User: A tyrosine on one helix of my target, tartrate dehydratase from Thermotoga, meets both strands and a helix of an 82-residue minibinder. What surrounds it?

Target: MIFLIVLKYPVSLNVIRKLKTGDVVYYTGKIVVMDRSVVDILEKYERYEGTKLYDLTGEIVVLGTFRKNKLQFQEMTEELLERLFLLGVNGVILERVRPFSATKRFSRVLFEPLEEIRGTRRVIYKTPDSKKLEELEVEKLVLRVVQDSSGKVYSKV

Starting binder: SVREIVRRDLDELERLIKQESAIVEYRGRRVPLSDAAPVVIAGALIRLARARERGADFDVSPLVERAEAVERAAREVIERLQ

Expert: That is target Tyr48, in a helical patch with Lys44, Tyr45 and Glu49. The site continues over Leu53 to a strand carrying Arg122 through Lys126, then Pro128 in a loop. All structures and binding effects here come from computational prediction, not from experiment. Each candidate is made from and compared with the reference, the best design so far.

User: What does Val39Ile do? Binder Val39, in the second helix, rests against target Lys44, Tyr45 and Tyr48.

Expert: This candidate is predicted to bind worse. Isoleucine keeps those neighbors, but packing elsewhere against target Tyr48 and Pro128 is reduced, so its extra bulk may shift the binder.

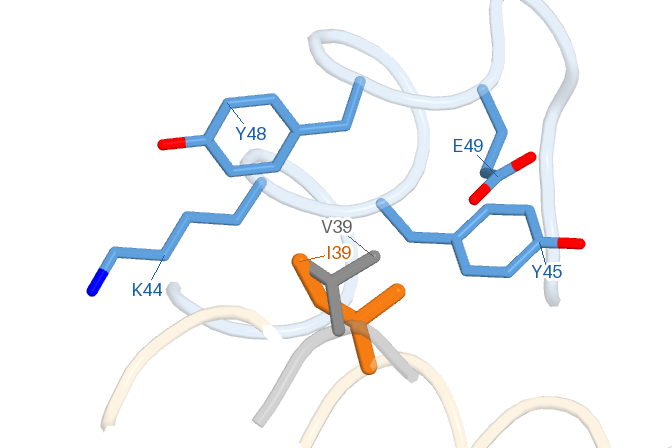
Val39Ile beside target Lys44, Tyr45, Tyr48 and Glu49, with the old side chain gray, the new one orange and target residues blue. Each close-up shows one of several predicted models, with close polar atoms joined by dashes; only those that persist from model to model count as bonds in the text.

User: And Phe58Leu, at a binder loop position with no lasting target contact?

Expert: Predicted binding is about the same, and the reference stays. Leucine also makes no lasting contact, and some packing lost elsewhere against target Pro128 appears to cost little.

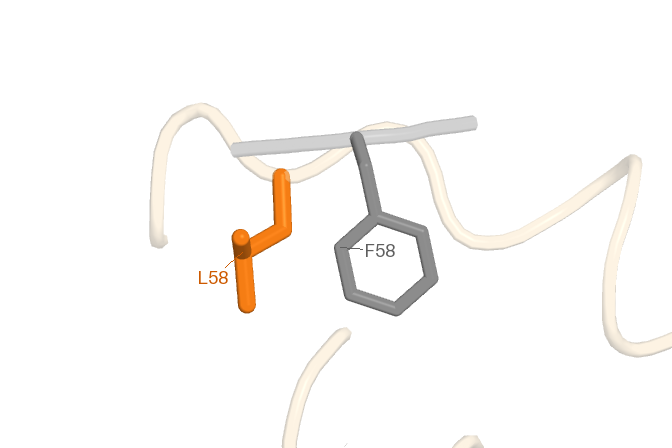
Phe58Leu, with no target residue near enough to draw.

User: Binder Ala49, in the second helix, only grazes target Ile124. How does Ala49Gly fare?

Expert: It is computed to be roughly neutral and is not kept. Glycine gives up that faint contact, suggesting the methyl group contributes little.

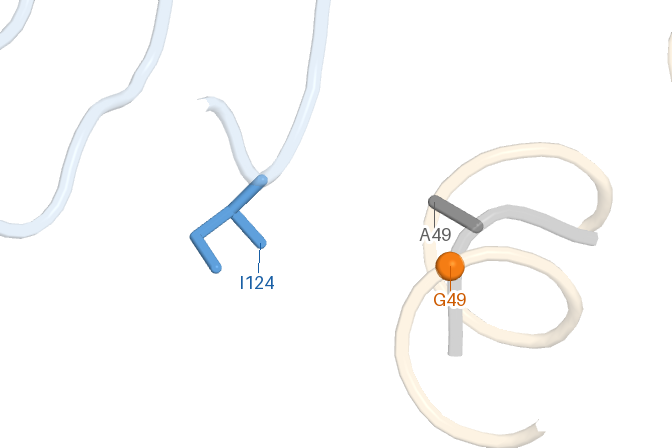
Ala49Gly beside target Ile124.

User: What about Val39Ser, back at the valine against target Lys44, Tyr45 and Tyr48?

Expert: The candidate is predicted to bind far worse, with no reliable placement on the target. Small, polar serine probably cannot replace valine's nonpolar packing against the tyrosine rings.

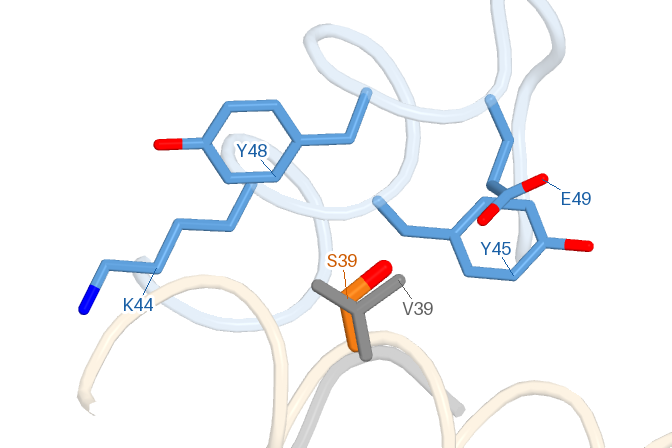
Val39Ser among target Lys44, Tyr45, Tyr48 and Glu49.

User: Binder Tyr26, in the first strand, lies against target Tyr48 and hydrogen-bonds to target Glu49. What happens with Tyr26Asn?

Expert: That is computed to be strongly unfavorable, and the binding arrangement becomes uncertain. Asparagine has no ring for packing and is probably too short to reach the glutamate.

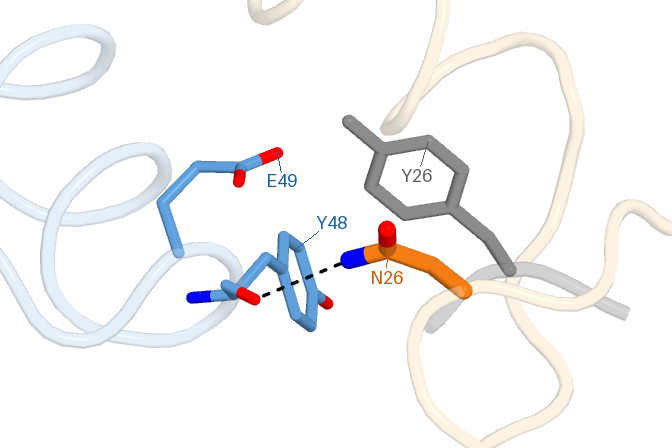
Tyr26Asn beside target Tyr48 and Glu49.

User: How about Gly43Leu? This glycine in the binder's second helix lightly brushes target Tyr45 and Leu53.

Expert: With leucine, the design is predicted to bind much worse. No dependable complex emerges, perhaps because the helix passes too close to the target here to fit a large side chain.

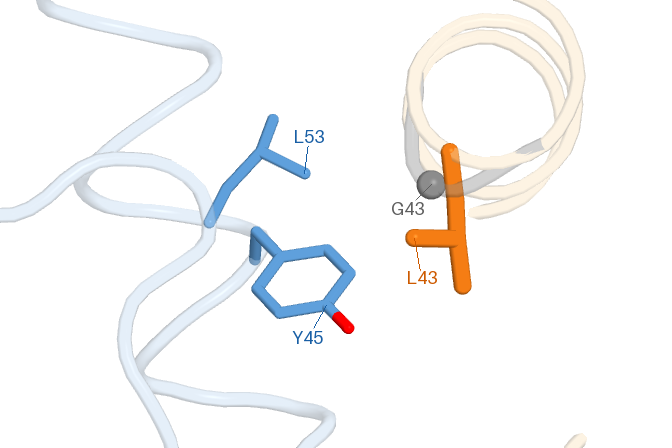
Gly43Leu beside target Tyr45 and Leu53.

User: Binder Leu45, on the same helix, contacts target Tyr125 and Pro128. What does Leu45Phe do?

Expert: The replacement is computed to be unfavorable. Phenylalanine sits against target Thr127 and Pro128 and leaves Tyr125, suggesting that the rigid ring fits this spot less well than leucine.

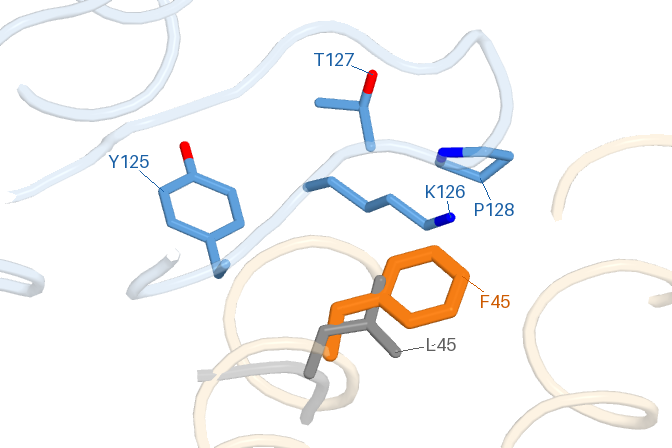
Leu45Phe near target Tyr125, Lys126, Thr127 and Pro128.

User: And Val39Asp, where valine meets target Lys44, Tyr45 and Tyr48?

Expert: It is predicted to bind far worse, without a trustworthy pose. Despite the nearby lysine, burying a carboxylate is probably costly. Together with isoleucine and serine, this points to a compact, nonpolar position.

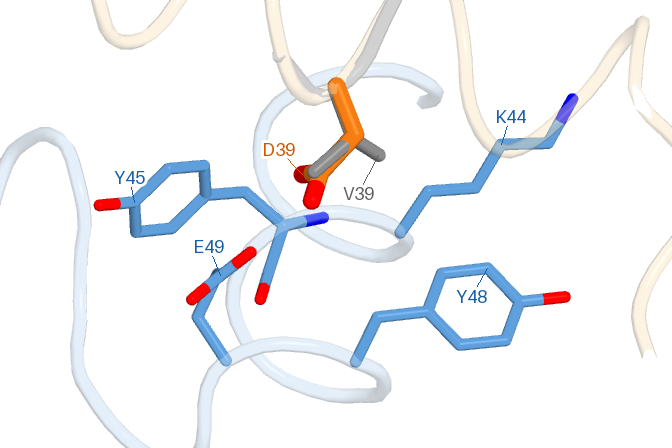
Val39Asp laid onto the reference's pose, with target Lys44, Tyr45, Tyr48 and Glu49.

User: Binder Glu71, in the third helix, leans on target Pro128. What follows from Glu71Lys?

Expert: The charge reversal is computed to be highly unfavorable, leaving the binder's position unresolved. The proline contact alone does not explain so large an effect.

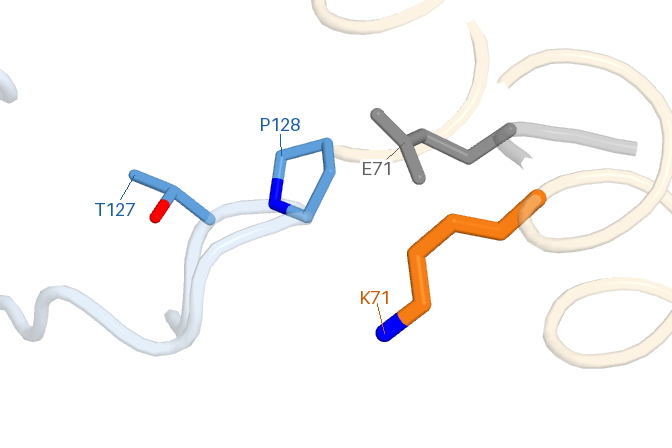
Glu71Lys near target Thr127 and Pro128.

User: What about Gly43Trp, at the glycine skimming target Tyr45 and Leu53?

Expert: This candidate is predicted to bind much worse and has no reliable pose. As with leucine, lack of room is the likely cause.

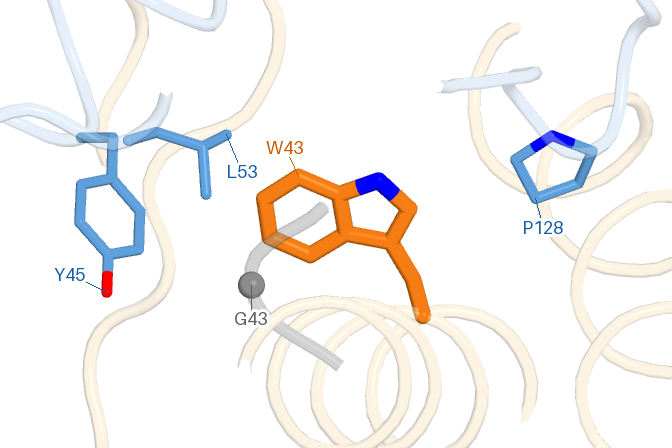
Gly43Trp laid onto the reference's pose, with target Tyr45, Leu53 and Pro128.

User: Binder Ala42, in the second helix, sits against target Tyr125. How does Ala42Ile fare?

Expert: Isoleucine is computed to be very unfavorable, and no convincing complex forms. Its branched side chain probably overfills a space that suits a methyl group.

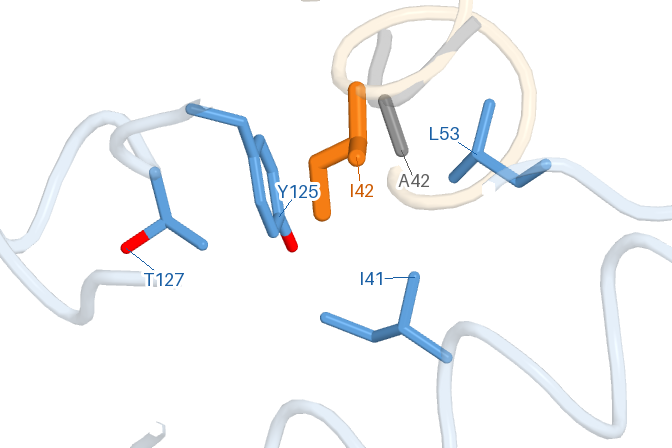
Ala42Ile among target Ile41, Leu53, Tyr125 and Thr127.

User: And Ala49Lys, at the alanine that grazes target Ile124?

Expert: This one is predicted to bind better and becomes the reference. Lysine lies along target Val123 and Ile124 and hydrogen-bonds to the Val123 backbone. Reaching the strand apparently outweighs having the positive charge of target Arg122 nearby.

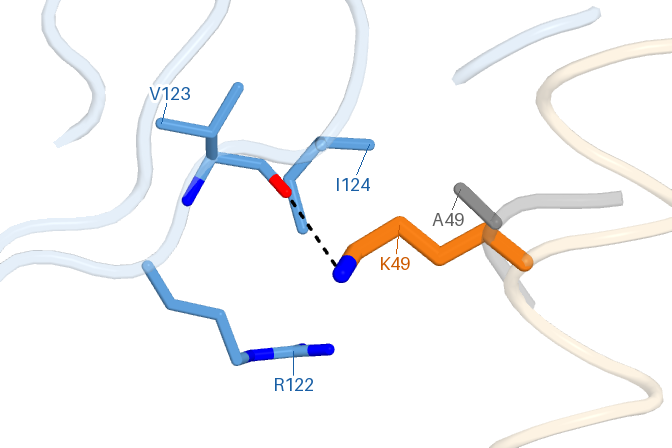
Ala49Lys beside target Arg122, Val123 and Ile124.

User: Binder Asp35, in the second helix, touches target Lys44 and Tyr48, with a salt bridge to the former and a hydrogen bond to the latter. What does Asp35Gln do?

Expert: It is computed to be unfavorable. Glutamine still touches the lysine and hydrogen-bonds to the tyrosine, but loses the salt bridge and its own packing on the ring. Added packing elsewhere on target Tyr48 and Glu49 does not compensate, suggesting the negative charge matters.

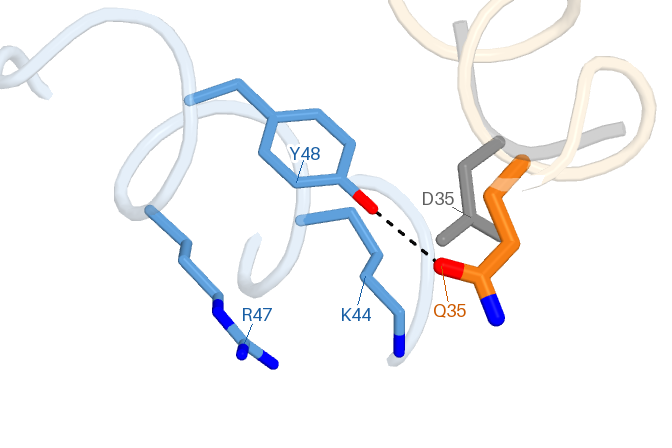
Asp35Gln near target Lys44, Arg47 and Tyr48.

User: What about Ile46Glu? Binder Ile46, in the second helix, nestles against target Leu53 and Tyr125.

Expert: The candidate is predicted to bind far worse and cannot be placed with confidence. Glutamate would probably have to shed water against this nonpolar surface with little in return.

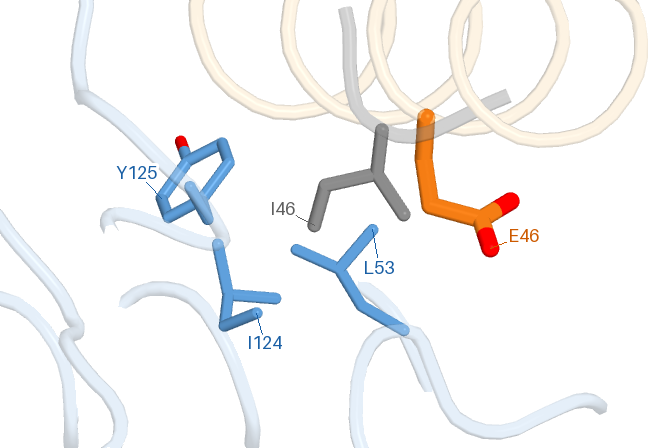
Ile46Glu beside target Leu53, Ile124 and Tyr125.

User: Arg27, in a binder loop, forms a salt bridge with target Glu49. How does Arg27Glu fare?

Expert: With glutamate, the design is predicted to bind worse. Negative charges now face each other, and their repulsion is the likely cause. Other contacts shift too, including loss of the hydrogen bond from binder Arg29 to the backbone of target Arg47.

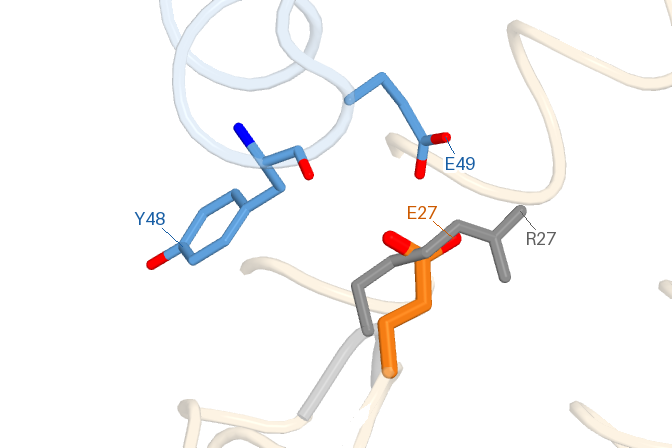
Arg27Glu near target Tyr48 and Glu49.

User: Binder Pro38, in the second helix, scarcely reaches target Ile41 and Tyr125. What happens with Pro38Gln?

Expert: The replacement is computed to be favorable and joins Ala49Lys in the reference. Glutamine packs against target Ile41 and hydrogen-bonds to target Lys44, while binder Val39 gains packing on target Tyr48. These contacts plausibly explain the gain, and removing proline may also ease the helix.

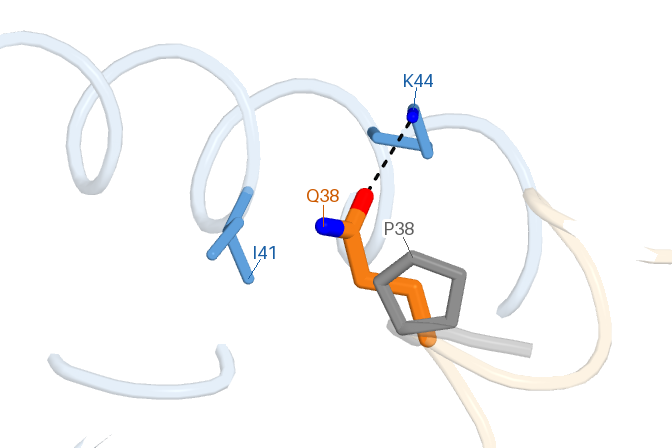
Pro38Gln beside target Ile41 and Lys44.

User: And Arg47Phe? Binder Arg47, on that same helix, hydrogen-bonds to target Tyr45.

Expert: It is predicted to bind better, so it is carried into the reference. Phenylalanine loses the hydrogen bond and only brushes target Tyr45 and Leu53, while binder Arg27 adds packing on target Glu49. The contacts do not clearly explain the improvement.

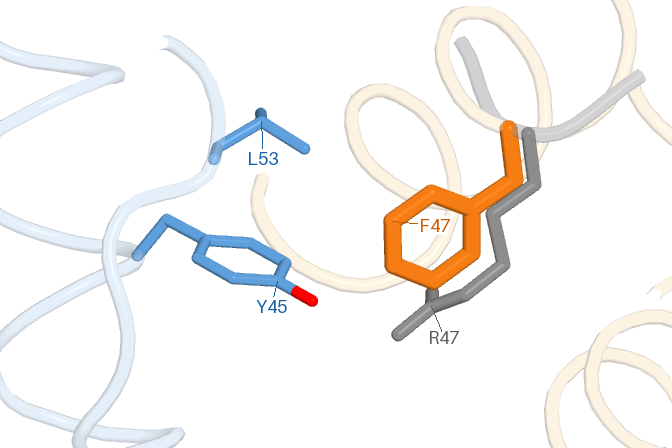
Arg47Phe beside target Tyr45 and Leu53.

User: What does Gln38Lys do, given that binder Gln38 touches target Ile41 and hydrogen-bonds to target Lys44?

Expert: It is computed to be strongly unfavorable, so glutamine stays. The new lysine loses those contacts and puts a positive charge near target Lys44, probably trading attraction for repulsion.

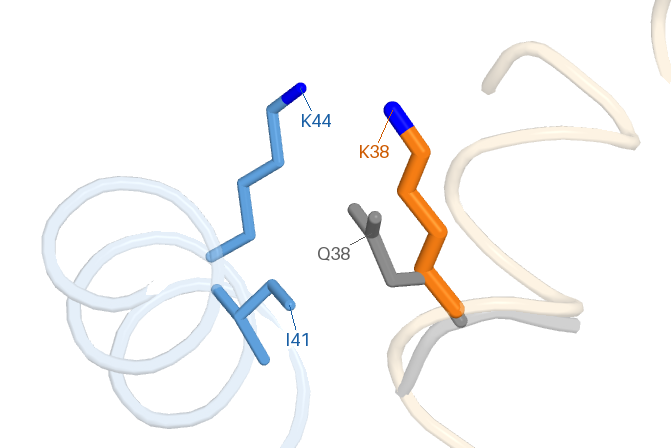
Gln38Lys beside target Ile41 and Lys44.

User: Which design comes out best overall?

Expert: Pro38Gln/Arg47Phe/Ala49Lys is predicted to bind far better than the start, with a confidently modelled interface.

Its sequence: SVREIVRRDLDELERLIKQESAIVEYRGRRVPLSDAAQVVIAGALIFLKRARERGADFDVSPLVERAEAVERAAREVIERLQ

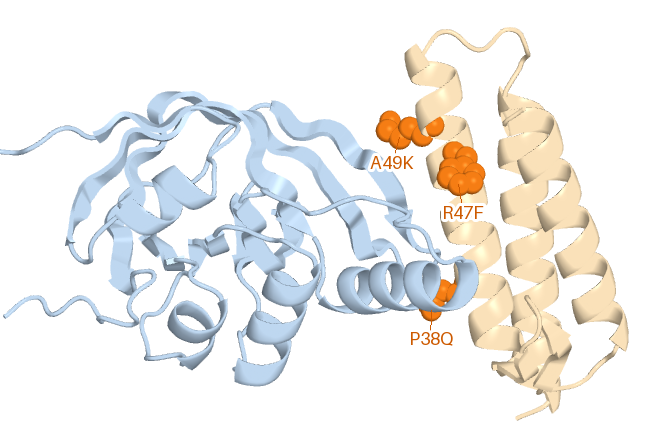
The final complex, with the target pale blue, the binder pale orange and the Pro38Gln/Arg47Phe/Ala49Lys side chains as orange spheres.

User: What does this target want from a binder?

Expert: The predictions favor a closely fitted, nonpolar face on the binder's second helix: Val39 against target Tyr45 and Tyr48, Ala42 and Leu45 against target Tyr125, and Ile46 against target Leu53 and Tyr125. Binder Gly43 probably allows that close approach. Phenylalanine is preferred over arginine at binder position 47, for unclear reasons.

Around that face, they favor complementary polar groups. Target Lys44 suits the acidic Asp35 and neutral Gln38 of the binder. Target Glu49 pairs with binder Arg27 and with binder Tyr26, whose ring also meets target Tyr48. At the other end, the long binder Lys49 reaches the backbone of the target strand, and binder Glu71 is best kept near target Pro128.

They disfavor bulk at binder positions 42 and 43, a larger or polar residue at 39, phenylalanine at 45, an acid at 46, and loss of the ring at 26 or the charge at 35. Lysine at binder position 38 or 71 and glutamate at 27 are also best avoided. Nearby like charge is tolerated at binder position 49, apparently because new packing and a hydrogen bond come with it.